The target is the putative bacterial general stress protein 26.

Target sequence: MCGLAHSPDMSDNKNAGQSSDSQGNGAPQMSRDEAVKTVAGLVKGIKFAMLVSVNDAGHIHSRPMTTQETEFDGDIWFIGAKDSEVVHDVRSRPQVNVSYADTGSNNYVSVHGTAELIEDRAKLDELWSDMYNMYFEGGKEDPNVQLIKINAEGAEYWESGGKVRTLFAFAKNLIPGQRADASELGKNDTVNL

Starting minibinder: SPKKFRYFVMVKDKATGIFTMAMLNTENLVSKDGKIAVEYEPLGDKIYVEVSFQGEVVLAGTAKFDKDKVAKLFVKEEKYKVFIDVDELPN

Structure prediction before any mutation:
Amino acid sequence: MCGLAHSPDMSDNKNAGQSSDSQGNGAPQMSRDEAVKTVAGLVKGIKFAMLVSVNDAGHIHSRPMTTQETEFDGDIWFIGAKDSEVVHDVRSRPQVNVSYADTGSNNYVSVHGTAELIEDRAKLDELWSDMYNMYFEGGKEDPNVQLIKINAEGAEYWESGGKVRTLFAFAKNLIPGQRADASELGKNDTVNL
Amino acid sequence: SPKKFRYFVMVKDKATGIFTMAMLNTENLVSKDGKIAVEYEPLGDKIYVEVSFQGEVVLAGTAKFDKDKVAKLFVKEEKYKVFIDVDELPN
């Protein structure tokens, strides 16, 4: 049953899944480098993403997080507060989703993966911008600063033209012998695995 | 063709701690709630920007295209912390 009680969504793009979006349908996969570049291009300039986590009660919660200024390279990085709910959630339930929406370009990206809480001064220095000084009174030396790494495992995206593209090149369990041919299929079909 | 820009603005009222934020662009320079406005002028390889909050200029500065940060010329820092980011959009 589609989500008729919700605001308008793309449920028939997701639900109908009539596209060849199952394993073994013959659709080629992109290489990892191509998939990384595709996601990097789609999320560039999107200032906030929704980080989705599961709390102690089993509820799915999400909140906006400031996106990194560095280019996506297979990992997504956030700077949050050690005492925040999301940091609590991911410590014991690290499976997450990161969702990007750019209504100006009509691009949407959904990334699933695994969160890690990281202590890395060099990475924090690389990611830090004046925007974070708005949130942390102690700046990047604030003891409440927490670096959150999302190991991207797969993504789906929607762009102008209404097509859903599925990227599986991040996942360690890529199917051998499958090849991505996004150049031939780039405007049409969805591949989910 | 004319250059297009996107502006992300944050204003924190130091007395209350309340944030006001807006994502604006060349075609929409006033936030939906009317509280934040941007004025701009291209200056060769730079863009000059002014940010107004509730009718008062709270920041003025310049940004280079494809460069890191707005170089701030004025901030009403007694009352506010102000952040602005300027991104040039593709044609």

Nothing here is measured experimentally; the structures and binding effects are all computational predictions.

## Step 1: position 83

The substitution p.Phe83Ala removes a binder ring that rests on target Asp130, Met131 and Met134. Per the model, it probably lowers affinity, so the starting design remains the current lead. The variant cannot be placed reliably; presumably a methyl group leaves this helical patch uncovered.

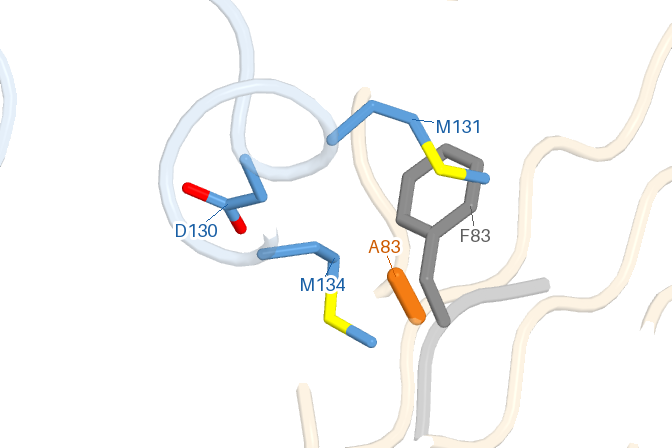
Binder p.Phe83Ala (old side chain gray, new orange) beside target Asp130, Met131 and Met134 (blue). The close-ups each come from a single predicted structure, whose polar contacts are dashed; the text follows the consensus of the predictions, so the two can differ.

## Step 2: positions 19 and 72

In p.Phe19Met + p.Lys72Gln, the outgoing phenylalanine touches target Met134 and Tyr135, while the lysine has no stable partner. After both changes, predicted affinity is higher, and this becomes the current lead. Binder Met19 keeps both partners, perhaps fitting them more flexibly, and Gln72 stays unengaged. Binder Lys12 gains a hydrogen bond to the target's Met134 backbone, but neither substitution can be credited alone.

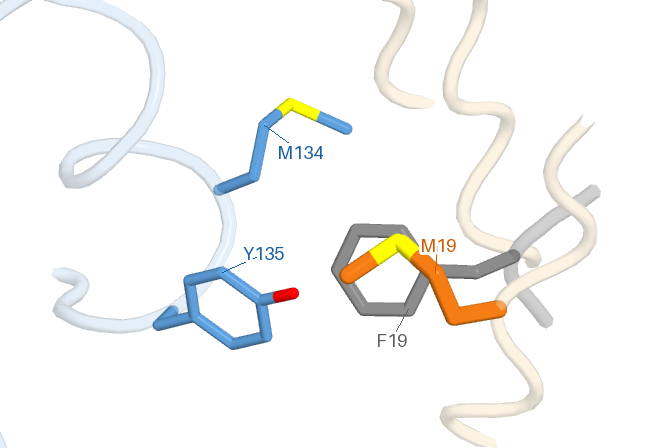
Binder p.Phe19Met beside target Met134 and Tyr135.

## Step 3: position 10

Next, p.Met10Val shortens a side chain nestled against target Met131, Met134 and Tyr135. The change sharply decreases computed affinity. No trustworthy pose emerges, but branched valine probably cannot reach into this hydrophobic cluster.

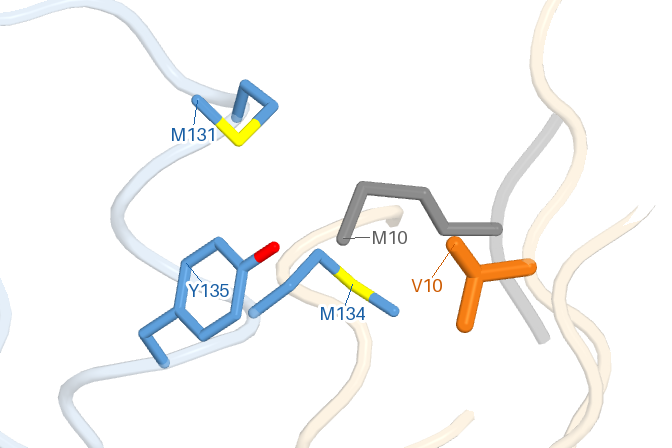
Binder p.Met10Val, overlaid on the earlier pose, with target Met131, Met134 and Tyr135.

## Step 4: positions 8 and 81

With p.Phe8Tyr + p.Lys81Phe, we replace a ring on target Phe48 and a lysine that touches target Met134 and hydrogen-bonds to the Asn133 backbone. The predicted effect is strongly unfavorable. The binder shifts, its Tyr8 lying on target Lys47 instead, and its Phe81 keeping only the methionine contact. The added hydroxyl, the bulk at 81, or both may force the move.

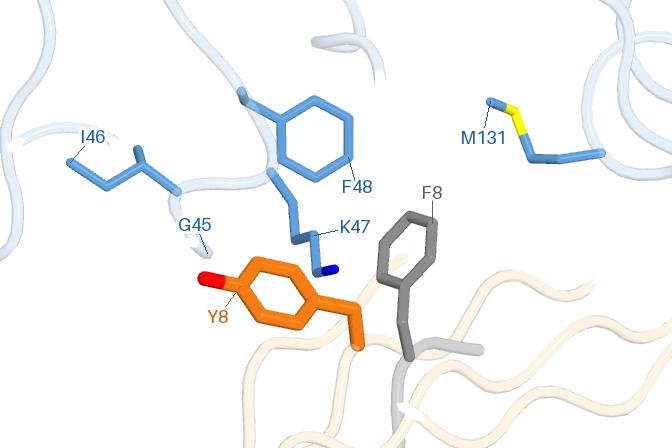
Binder p.Phe8Tyr near target Lys47, Phe48 and Met131.

## Step 5: position 8

On its own, p.Phe8Glu swaps the ring on target Phe48 for an acid. The model suggests that this lowers affinity. The glutamate still reaches that residue, but binder Met23 loses target Lys47. A carboxylate is probably costly to bury against an aromatic surface.

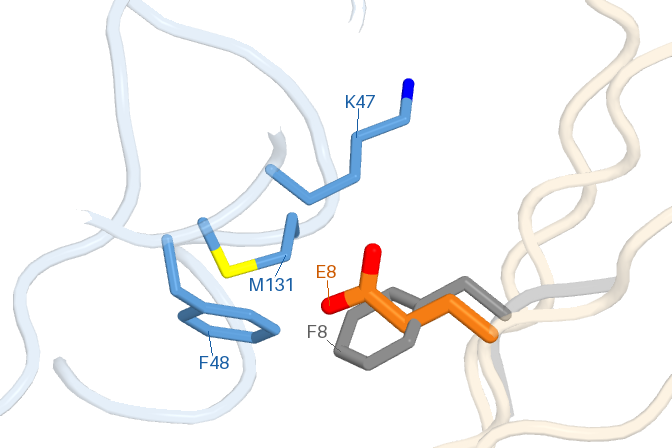
Binder p.Phe8Glu near target Lys47, Phe48 and Met131.

## Step 6: position 10

Here p.Met10Gly deletes the side chain contacting target Met131, Met134 and Tyr135. Afterward, expected affinity is far lower. As with valine, the binder finds no dependable placement, which suggests this cluster needs a long nonpolar partner.

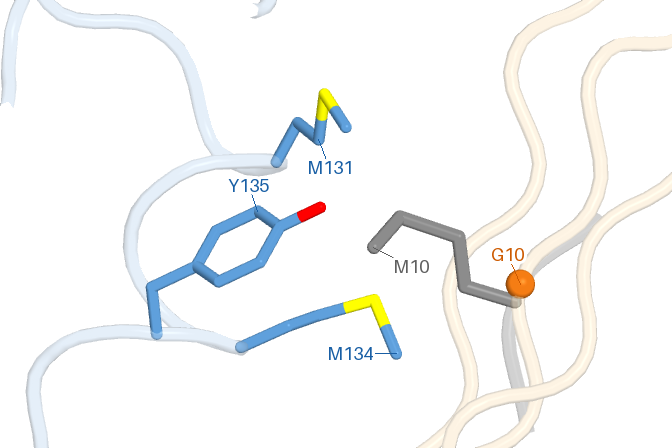
Binder p.Met10Gly with target Met131, Met134 and Tyr135.

## Step 7: positions 6 and 83

The pair p.Arg6Lys + p.Phe83Leu replaces an arginine hydrogen-bonded to the target's Gly45 backbone and the ring on target Asp130, Met131 and Met134. Together they greatly decrease modelled affinity. Both new residues keep those contacts, although binder Asp87 loses its salt bridge to target Lys47. That loss may matter, as may leucine's smaller surface.

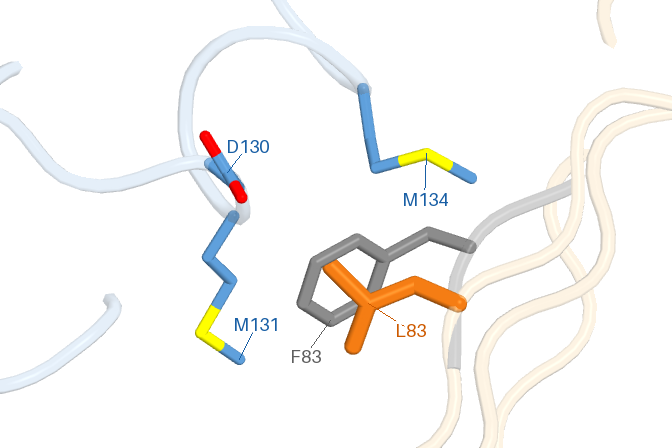
Binder p.Phe83Leu against target Asp130, Met131 and Met134.

## Step 8: position 12

In p.Lys12Ile, the lysine being replaced donates a hydrogen bond to the target's Met134 backbone. The prediction is unfavorable. Isoleucine leans on that methionine instead and the pose moves: despite some new contacts, binder Met19 loses target Met134 and binder Lys81 loses its hydrogen bond. The rearrangement seems to cost more than it returns.

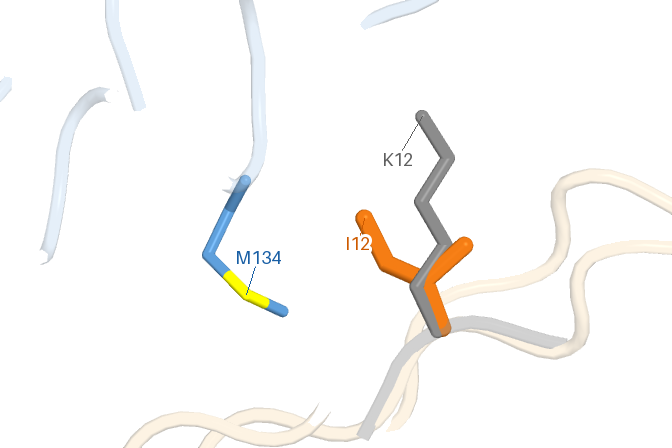
Binder p.Lys12Ile beside target Met134, with the earlier binder overlaid on the variant's pose.

## Step 9: position 81

Now p.Lys81Asn shortens the residue that bonds to the target's Asn133 backbone and touches its Met134. Per the model, this probably boosts affinity, and it joins the current lead. Asparagine keeps only the methionine contact, and binder Lys12 also gives up its backbone bond. In exchange, binder Phe8 reaches target Met131, binder Phe74 meets target Asp130, and binder Gln72 hydrogen-bonds to target Glu69. A smaller residue may let the sheet settle more closely.

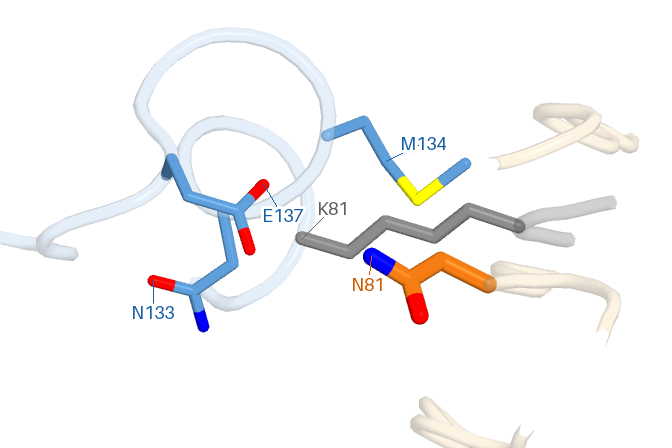
Binder p.Lys81Asn near target Asn133, Met134 and Glu137.

## Step 10: positions 82 and 85

In p.Val82Ile + p.Asp85Trp, the valine only grazes target Met134, while the aspartate forms a salt bridge with target Lys47 near the target's acidic Glu69. After these substitutions, predicted affinity is lower. Isoleucine remains peripheral, tryptophan lies against both charged residues, and binder Arg6 and Gln72 lose their hydrogen bonds. The extra packing apparently cannot replace the lost polar interactions.

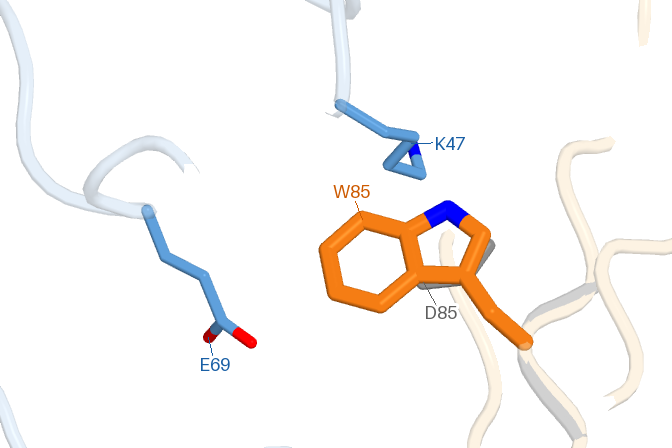
Binder p.Asp85Trp with target Lys47 and Glu69, the earlier binder overlaid on the variant's pose.

## Step 11: positions 21 and 83

With p.Met21Phe + p.Phe83Leu, we change a methionine that brushes target Phe48 and the ring on target Asp130, Met131 and Met134. The pair decreases computed affinity steeply. The new phenylalanine sits on target Phe48 and leucine keeps all three partners, so the contacts offer no explanation. Binder Leu83, shared with step 7, is a suspect, though untested alone.

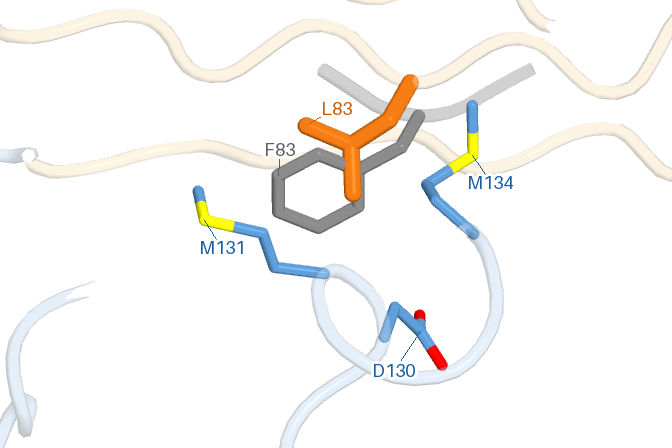
Binder p.Phe83Leu beside target Asp130, Met131 and Met134.

## Step 12: positions 10 and 83

The substitutions p.Met10Phe + p.Phe83Tyr enlarge two residues that together cover target Asp130, Met131, Met134 and Tyr135. For binding, the prediction is very unfavorable. Each retains its partners, leaving the cause unclear; a rigid ring at 10 or a hydroxyl at 83 may crowd a snug site.

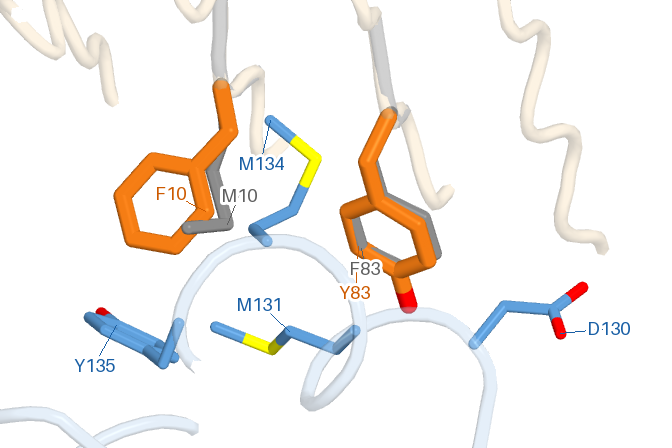
Binder p.Met10Phe + p.Phe83Tyr with target Asp130, Met131, Met134 and Tyr135, the earlier binder overlaid on the variant's pose.

## Step 13: positions 11 and 83

In p.Val11Tyr + p.Phe83Gly, the valine scarcely reaches target Met134, whereas the phenylalanine covers it along with target Asp130 and Met131. The model indicates that the pair probably lowers affinity by a wide margin. There is no reliable pose to inspect. Given the alanine result, ring loss is the likelier cause, although tyrosine may contribute.

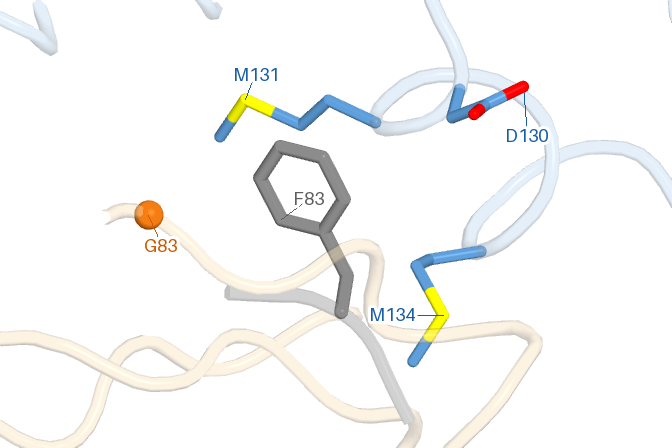
Binder p.Phe83Gly, overlaid on the earlier pose, with target Asp130, Met131 and Met134.

## Step 14: positions 8 and 74

Next, p.Phe8Leu + p.Phe74Tyr alters one ring on target Phe48 and Met131, and another on target Asp130, Asn133 and Met134. Afterward, expected affinity is higher, and both enter the current lead. Each keeps its partners, and binder Asp68 now rests against target Lys44. Leucine may fit more easily while staying nonpolar, or tyrosine may suit its partly polar surroundings; the pair leaves this open.

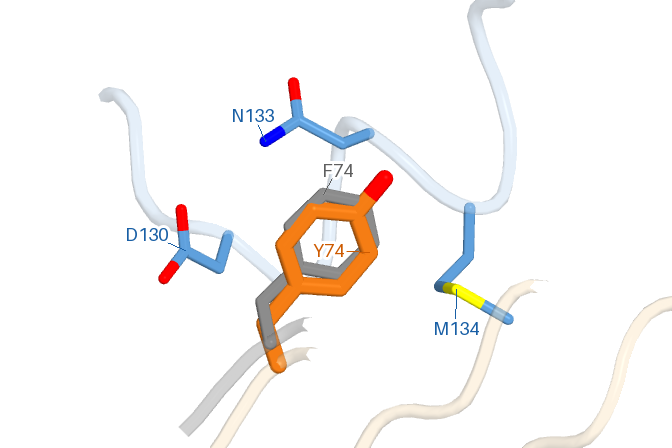
Binder p.Phe74Tyr against target Asp130, Asn133 and Met134.

## Step 15: positions 18 and 85

Here p.Ile18Val + p.Asp85Ser replaces an isoleucine without lasting target contact and the aspartate paired with target Lys47. The change decreases predicted affinity. Valine stays clear of the target, serine hardly reaches the lysine, and binder Asp68 loses its packing against target Lys44. As in step 10, the missing salt bridge is a plausible cause.

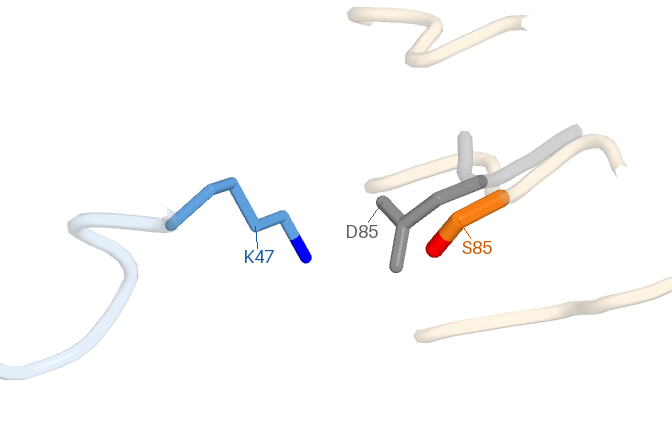
Binder p.Asp85Ser beside target Lys47.

## Step 16: position 68

The substitution p.Asp68Leu changes a binder loop residue that lies against target Lys44 and forms a salt bridge with it. The computed effect is unfavorable, so the current lead stands. Leucine only skims target Lys44 and Glu69, suggesting that charge is what makes this position useful.

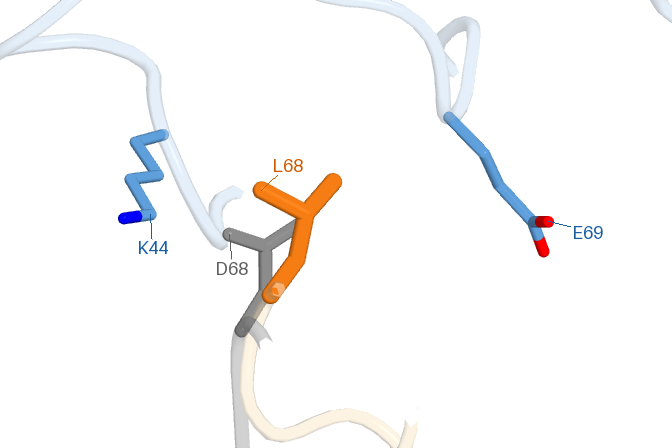
Binder p.Asp68Leu near target Lys44 and Glu69.

## What the predictions favor

The best design carries p.Phe8Leu + p.Phe19Met + p.Lys72Gln + p.Phe74Tyr + p.Lys81Asn. It is predicted to bind far better than the start, with a confidently modelled interface.

Its sequence: SPKKFRYLVMVKDKATGIMTMAMLNTENLVSKDGKIAVEYEPLGDKIYVEVSFQGEVVLAGTAKFDKDKVAQLYVKEEKYNVFIDVDELPN

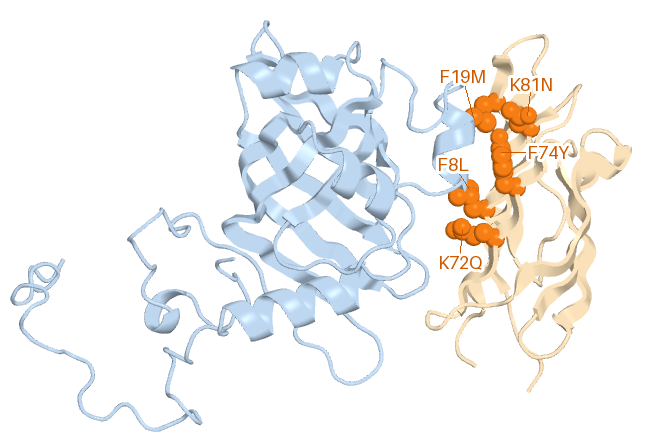
The whole final complex, target pale blue and binder pale orange, with side chains that differ from the start as orange spheres.

The predictions favor a binder sheet that covers the target's Met131, Met134, Tyr135 and Phe48 with closely fitted nonpolar side chains. On the binder, that means a long, flexible methionine at 10 and phenylalanine at 83, with Met19 and Met21 alongside and a nonpolar residue such as leucine at 8. Compact asparagine is preferred at 81, while the evidence for Leu8, Met19, Gln72 and Tyr74 comes only from paired substitutions.

Around this core, the models favor acids facing the target's lysines: binder Asp68 at target Lys44, and binder Asp85 and Asp87 at target Lys47. Binder Arg6, Lys12 and Gln72 complete the rim, meeting the target's Gly45 backbone, Glu137 and Glu69, respectively.

The predictions argue against shrinking binder positions 10 or 83, enlarging both together, placing an acid at 8, or trading the charges at 12, 68 and 85 for neutral side chains.